User: The target is glyoxalase from Pandoraea.

Target sequence: MRTYLDAKIMAKSLRERLAREGIDISHAQALESVAAQFGFADWNVLAAKLASAPADGIVFDTVAPIHRIFDEAKAREFYVDFLGFQIDWEHRFAEGMPLYCQVSRAGMTLHLSGHFGDASPGATTFVFMRGVEAYQRDLSGKRYPNMNPGIEALDWGKQMTVTDPFNNRIRFCEPSD

Starting minibinder sequence: GMTFAEMVELVNEEPFGNDLSEEELDALYERAKAVAEATPDPILREELLEEAKSIFDNFRRYR

Computed backbone of the complex, before any changes:
């Protein structure tokens, strides 16, 4: 994440680099150039946006919903073979204990847990995404015997819902423009 | 009595922990329906009965 301080450092670096090539720009010109690179009309607009960044140092990097599973092989079949997620890591607290793992794809992260207390079955995870029609075609092309989801047109977007063997649902939604 | 949430946990465990016949799976479904039917509020009861049906339709999809 870029901060107000980072943007000012970027402007200073730009000015110093151009000066080494014999090109002098003002501090104000450098700030406006940085603002333009972020897609804002001027520095005052960028600075106002950056001033809304958390001042208390609290940053939430990602979220990983936990889905309850009851069969590790069926979970791998659904999440890896069908949905195309990769297993990032697997963990057991001791030999013979239930699996806990992280799976991910395209910036989405889930945890899958065989542990009774970590999650209830029947969870629903809602995912804002782009390319839902391409994903549906990918899934349909796999000819998975247990699931061939369609796309539902809704007022707020296009949605593909999948249900895993354990009754967890994922709603992949591409919002309307 | 058993809550609907406790029944959902049990019904997910049984099919994956045991080799259930179609008759045994039907009996488990009837137990889930009975828990839902014990709900006093008629709107919530109907929603829980629909959820129980959805759960068992999905089990049959993955058998």
């Amino acid at each position: 994440m870029r901060t107000y301080l980072d943007a000012k450092i970027m402007a200073k670096s730009l000015r110093e680099r151009l000066a080494r090539e014999g090109i002098d720009i003002s501090h104000a010109q450098a700030l406006e150039s940085v603002a333009a690179q972020f897609g804002f009309a001027d520095w005052n607009v960028l600075a106002a946006k950056l001033a809304s960044a958390p001042a208390d140092g609290i940053v939430f990097d990602t979220v990983a919903p936990i889905h309850r599973i009851f069969d590790e092989a069926k979970a791998r079949e659904f999440y890896v073979d069908f949905l195309g997620f990769q297993i990032d890591w697997e963990h057991r607290f001791a030999e013979g204990m239930p699996l806990y793992c992280q799976v991910s794809r395209a910036g989405m992260t889930l945890h899958l847990s065989g542990h009774f207390g970590d999650a209830s079955p029947g969870a629903t995870t809602f995912v804002f995404m782009r390319g839902v029609e391409a994903y549906q075609r990918d899934l349909s092309g796999k000819r998975y015997p247990n699931m061939n989801p369609g796309i539902e047109a809704l007022d707020w977007g296009k949605q593909m819902t999948v249900t895993d063997p354990f009754n967890n649902r994922i709603r992949f939604c591409e919002p309307s423009d | 009595g058993m809550t609907f949430a406790e029944m959902v946990e049990l019904v997910n465990e049984e099919p994956f922990g045991n080799d259930l016949s179609e008759e045994e799976l039907d009996a488990l479904y009837e137990r889930a329906k009975a828990v839902a039917e014990a709900t006093p509020d008629p709107i919530l009861r109907e929603e829980l009965l629909e959820e129980a049906k959805s759960i068992f339709d999905n089990f049959r999809r993955y058998r």

Expert: All structures and binding effects here are computed predictions that would need experiments to confirm.

User: Do the binder edits E51->R and N58->R give better predicted affinity than the starting design has?

Expert: No, poorer predicted affinity, so the start remains the running best. In binder helix 3, E51 forms a salt bridge with target R169, while N58 hydrogen-bonds to target N167 and the D164 backbone. The mutant cannot be placed reliably. R51 may repel target R169, and R58 may be too long for those hydrogen bonds.

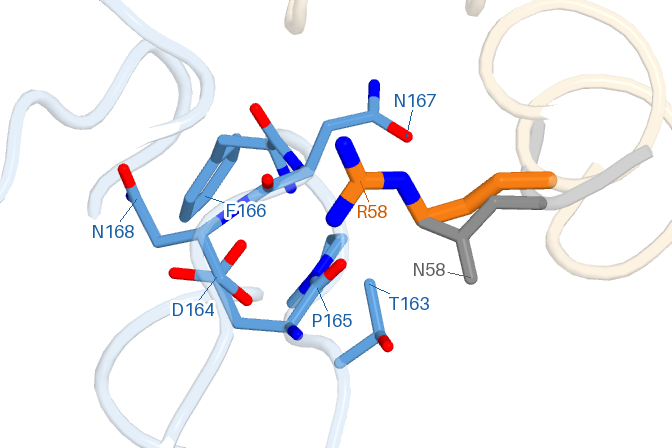
N58->R overlaid on the earlier pose, with the old side chain gray, the new one orange, and target T163, D164, P165, F166, N167 and N168 blue. The close-ups each come from a single predicted structure, whose polar contacts are dashed; the text counts only contacts that most of the models share.

User: Do E9->R and F59->Y hurt binding?

Expert: Yes, they are predicted to hurt it. E9, in binder helix 1, pairs with target R68 and lies against target F70 and F116. F59, in helix 3, only grazes target P165 and N167. The new contacts are uncertain, but reversing the charge beside target R68 plausibly turns attraction into repulsion.

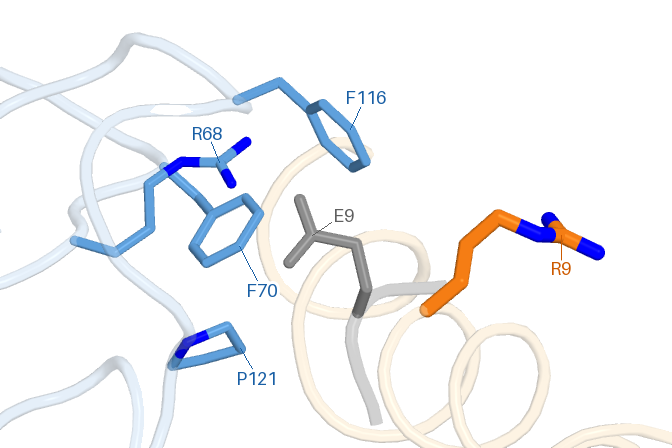
E9->R overlaid on the earlier pose, near target R68, F70, F116 and P121.

User: Is E9->L with F59->H harmful or helpful?

Expert: Harmful, according to the prediction, which yields no dependable arrangement. Leucine could suit the target's nearby aromatic rings but cannot form the salt bridge to target R68. That suggests the acid matters, though H59 may share the blame.

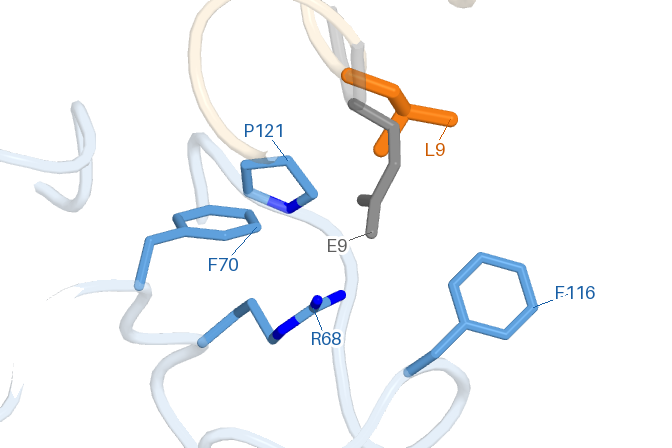
E9->L with target R68, F70, F116 and P121.

User: Do E13->I and I55->L improve affinity over the running best?

Expert: No, the expected affinity is poorer. Binder E13 rests on target F70, and binder I55 on target N167. Isoleucine looks reasonable beside an aromatic ring, and leucine changes only the branching at 55. Without a trustworthy structure for the mutant, the contacts do not explain the loss.

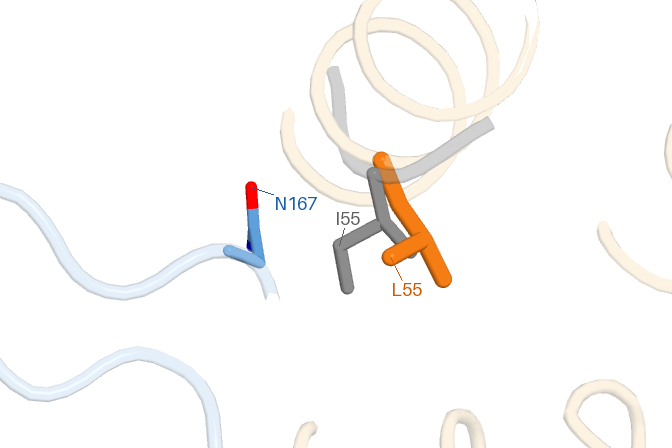
I55->L beside target N167.

User: Does binding suffer with I55->N and Y62->L?

Expert: Yes, modelled binding suffers. Y62, near the binder's end, nestles against target Y144, N146, D164 and P165 and hydrogen-bonds to the target's T163 backbone. The mutant's placement is unresolved, but leucine lacks both ring and hydroxyl and probably fills this site poorly. The more polar N55 may also cost something.

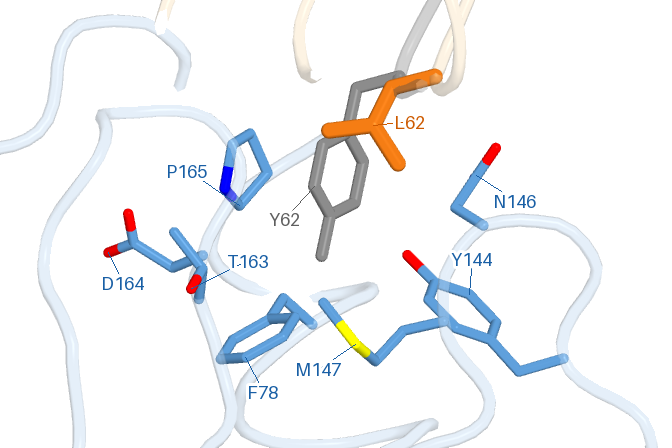
Y62->L overlaid on the earlier pose, among target residues including Y144, N146, T163 and P165.

User: Are F59->Y and Y62->Q harmful or helpful?

Expert: Apparently harmful to predicted binding, with no clear bound position. Binder F59 offers little contact to begin with, so losing the Y62 ring is the likelier cause: glutamine can hydrogen-bond but has no broad aromatic face. The paired edits leave that unproven.

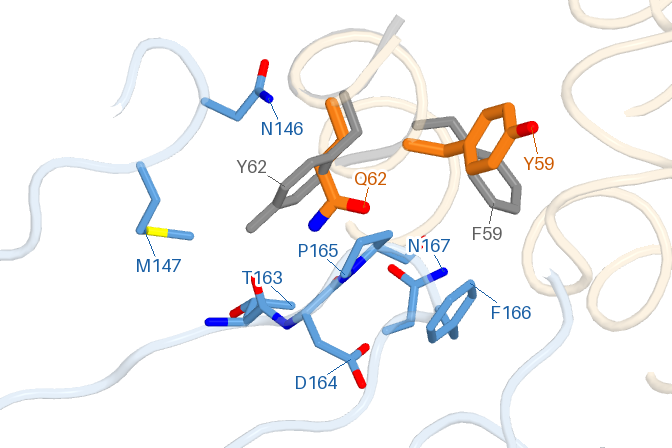
Y62->Q and F59->Y overlaid on the earlier pose, near target residues including N146, T163, P165 and N167.

User: Do N12->M and E13->Q give better affinity than the running best has?

Expert: Yes, better predicted affinity, and both edits carry forward into the running best. Binder N12 touches only target F70, whereas M12 also reaches target P121 and F166. Q13 keeps the contact with target F70. Elsewhere, binder Y62 settles against target T163, and binder I55 leaves target N167. Flexible, nonpolar methionine seems well suited to the hydrophobic patch, although its effect is not separated from that of Q13.

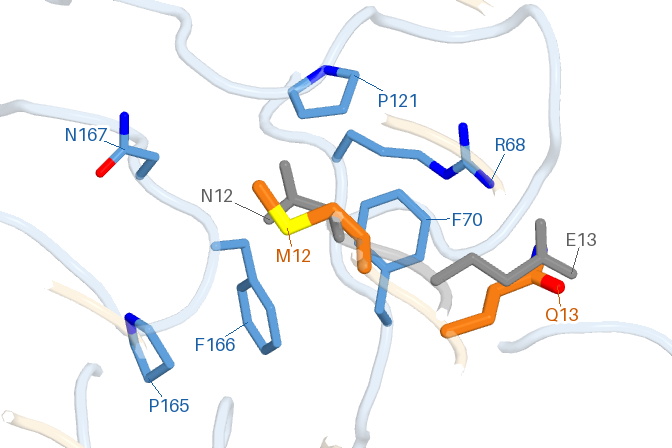
N12->M and E13->Q with target residues including R68, F70, P121 and F166.

User: Do E9->R and Y62->W hurt binding?

Expert: Yes, predicted binding falls sharply. In the running best, binder E9 pairs with target R68, and binder Y62 fits among target F78, Y144, N146 and P165. No convincing complex emerges for the mutant. Charge repulsion is again plausible, and tryptophan, though aromatic, is bulkier and lacks tyrosine's hydroxyl.

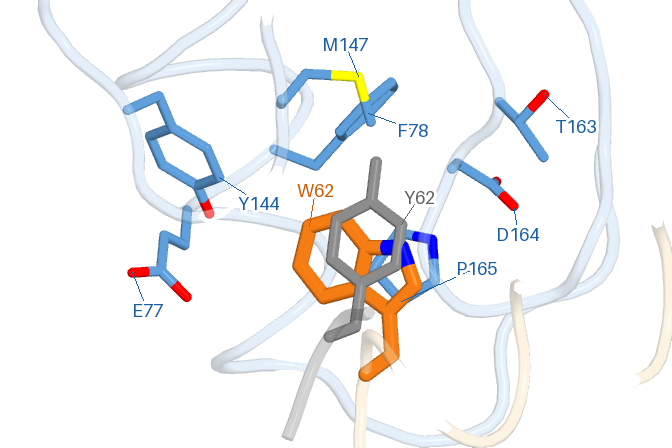
Y62->W among target residues including F78, Y144, T163 and P165.

User: Is F16->Q with S54->T harmful or helpful?

Expert: Very harmful, as modelled. F16, in binder helix 1, lies against target D71, K74, P165 and F166, while S54, in helix 3, just brushes target N167 and R169. Where the mutant sits is unclear. Polar glutamine probably covers the target's proline and phenylalanine poorly, though threonine's extra methyl could contribute.

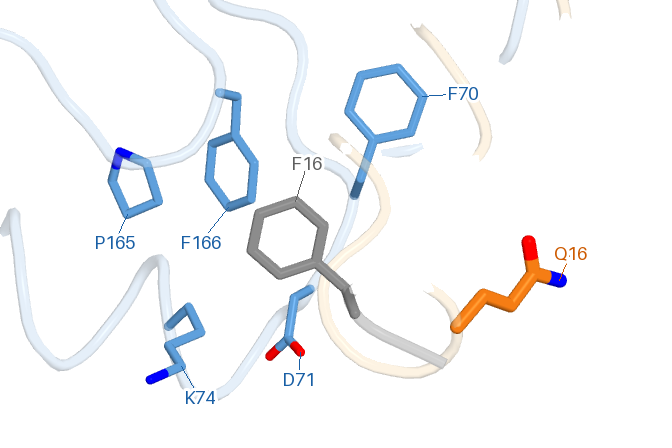
F16->Q overlaid on the earlier pose, near target F70, D71, K74, P165 and F166.

User: Do E9->W and F16->N raise affinity above the running best?

Expert: No, computed affinity is far poorer, and the new contacts cannot be assigned. Tryptophan cannot replace the charge that binder E9 offers target R68, and small, polar asparagine is unlikely to cover target P165 and F166 as F16 does. Helix 1 may lose both anchors at once.

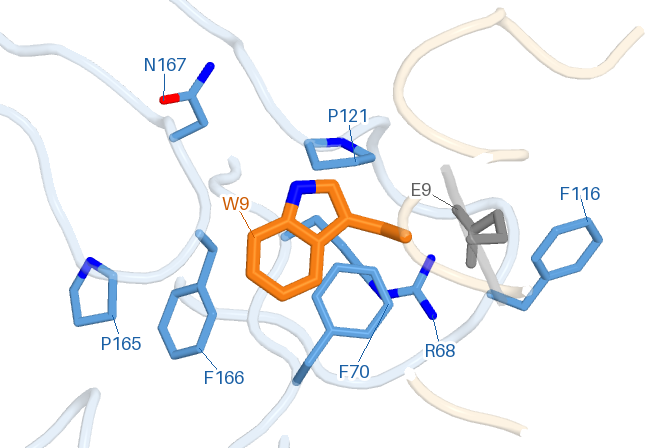
E9->W with target residues including R68, F70, F116 and P121.

User: Do P15->L and L48->A hurt binding?

Expert: No, they help predicted binding greatly, and both join M12 and Q13 in the running best. Neither binder position contacts the target steadily, before or after. Binder I55 regains its contact with target N167, but that hardly explains so large a gain. One possibility is that replacing proline, which lacks a backbone NH, steadies helix 1 beside F16. Alanine at 48 might also change how helix 3 sits.

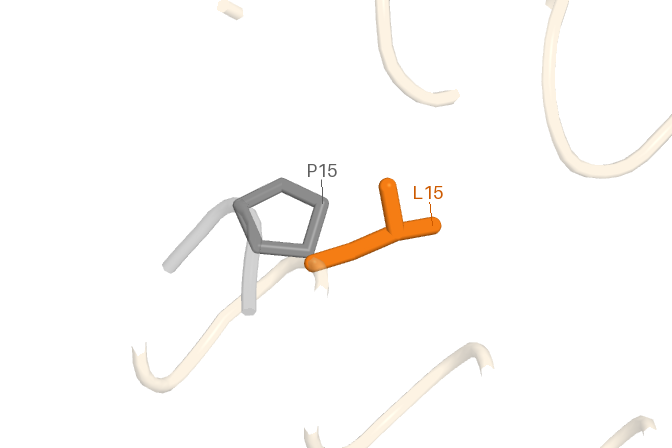
P15->L, with no target residue close enough to be drawn.

User: Are Q13->E and E51->D harmful or helpful?

Expert: Apparently neither: predicted binding is about equal, so the running best keeps Q13 and E51. Binder E13 still touches target F70 and adds a salt bridge to target R68. The shorter D51 loses the salt bridge to target R169 and the hydrogen bond to target N167, which it now only skims. Binder N58 also loses its bond to N167. The gain and losses may cancel.

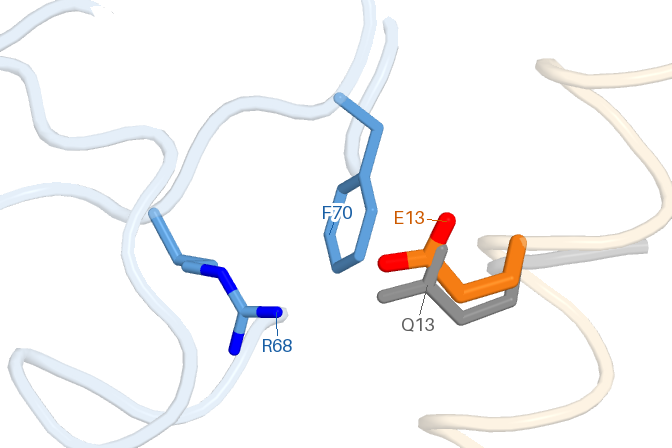
Q13->E beside target R68 and F70.

User: Do M12->H and F16->S give better affinity than the running best has?

Expert: No, poorer modelled affinity. Binder H12 retains methionine's contacts with target F70, P121 and F166. S16 touches only target F70, giving up D71, K74, P165 and F166. Binder I55 also leaves target N167, and hydrogen bonds from binder N58 to N167 and from Y62 to target K74 disappear, although binder R61 gains a backbone bond to target N146. The missing F16 ring seems the likelier cause.

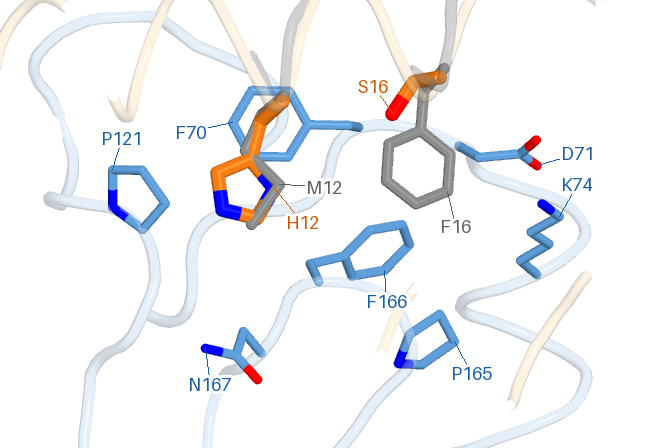
M12->H and F16->S with target residues including F70, K74, P121, P165 and F166.

User: Does binding suffer with F16->L and R61->Q?

Expert: Yes, it is predicted to suffer badly. Binder L16 keeps target F70, K74 and F166 but misses D71 and P165. In helix 3, R61 lies along target N146 and M147, whereas Q61 keeps only N146, hydrogen-bonding to its backbone. Binder Y62 also loses target Y144, N146 and its backbone bond to K74. Being nonpolar may not suffice at 16, though Q61 could equally unsettle its neighbor Y62.

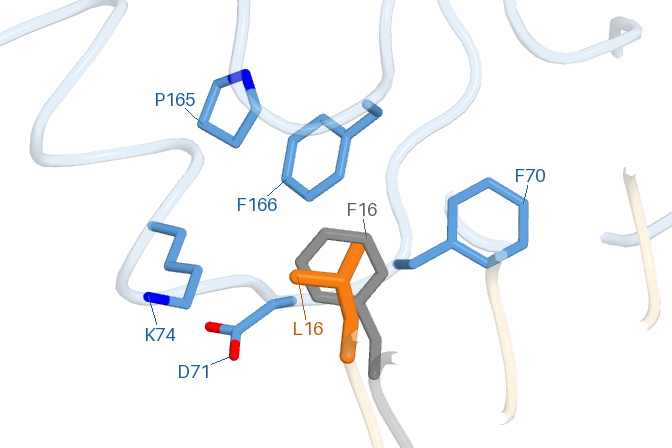
F16->L with target F70, D71, K74, P165 and F166.

User: Is E9->R with Y62->L harmful or helpful?

Expert: Strongly harmful, by the prediction. Binder R9 still touches target F116 and hydrogen-bonds to target S120, but the salt bridge to R68 is gone. Binder L62 keeps target M147, P165 and the backbone bond to K74, while losing F78, Y144, N146, T163 and D164. Binder F16 parts from target K74, and binder R61 trades target M147 for a backbone bond to N146. The new hydrogen bonds apparently cannot replace the charge pair and the tyrosine.

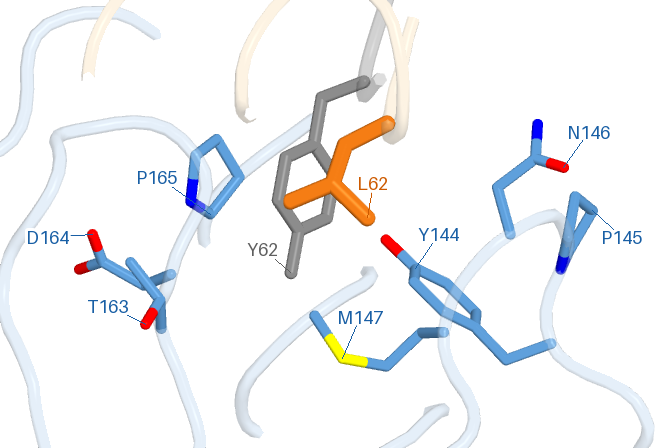
Y62->L among target residues including Y144, N146, M147, T163 and P165.

User: Do M12->Y and N58->F improve affinity over the running best?

Expert: No, the expected affinity is far poorer, with no reliable bound structure. Binder M12 fits against target F70, P121 and F166, where a rigid tyrosine may be too large. Phenylalanine at 58 cannot make asparagine's side-chain hydrogen bonds to target N167 and the D164 backbone. Either edit could be responsible.

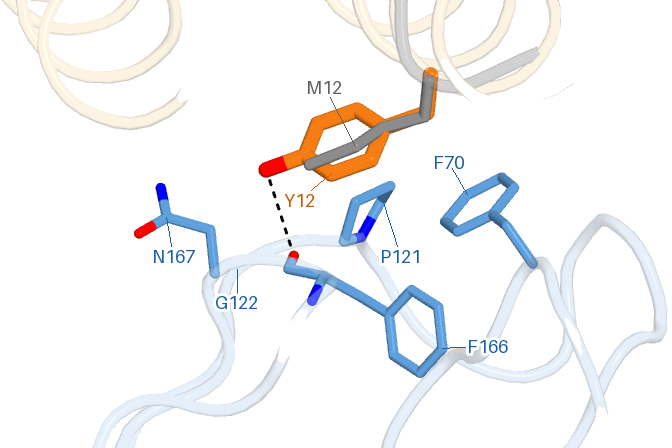
M12->Y with target F70, P121, G122, F166 and N167.

User: Which design is best overall, and what does this target want from a binder?

Expert: The best carries N12->M, E13->Q, P15->L and L48->A. It is predicted to bind far better than the start, with a confidently modelled interface.

Final sequence: GMTFAEMVELVMQELFGNDLSEEELDALYERAKAVAEATPDPILREEALEEAKSIFDNFRRYR

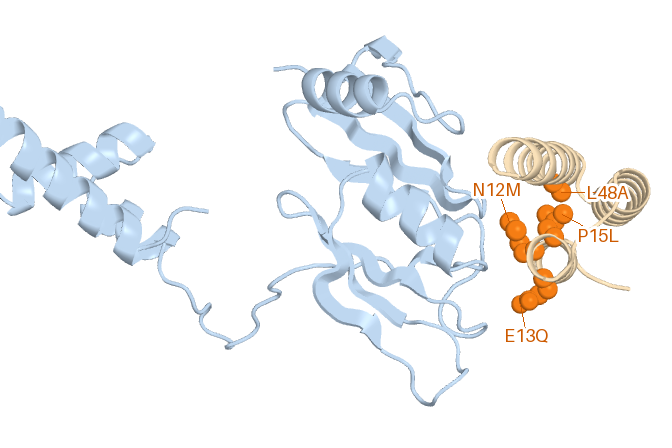
The whole final complex, with the target pale blue, the binder pale orange, and side chains that differ from the start as orange spheres.

On binder helix 1, the predictions favor nonpolar cover for target F70, P121, P165 and F166: a flexible methionine at 12 and an aromatic ring at 16, supported by V8. They also favor an acid at 9 to pair with target R68. Position 13 appears to accept glutamine or glutamate.

On binder helix 3, they favor tyrosine at 62, fitting among target F78, Y144, N146, M147 and P165 and hydrogen-bonding to the T163 backbone, with binder R61 alongside. Binder E51, S54 and N58 supply polar partners for target N167, R169 and the D164 backbone, while binder I55 rests on N167. Leucine at 15 and alanine at 48 are favored together despite making no steady target contact.

The predictions argue against removing or reversing the charge at binder position 9, shrinking F16, replacing Y62, or putting a bulky residue at 58. Because every mutant pairs two edits, these single-position preferences remain inferences.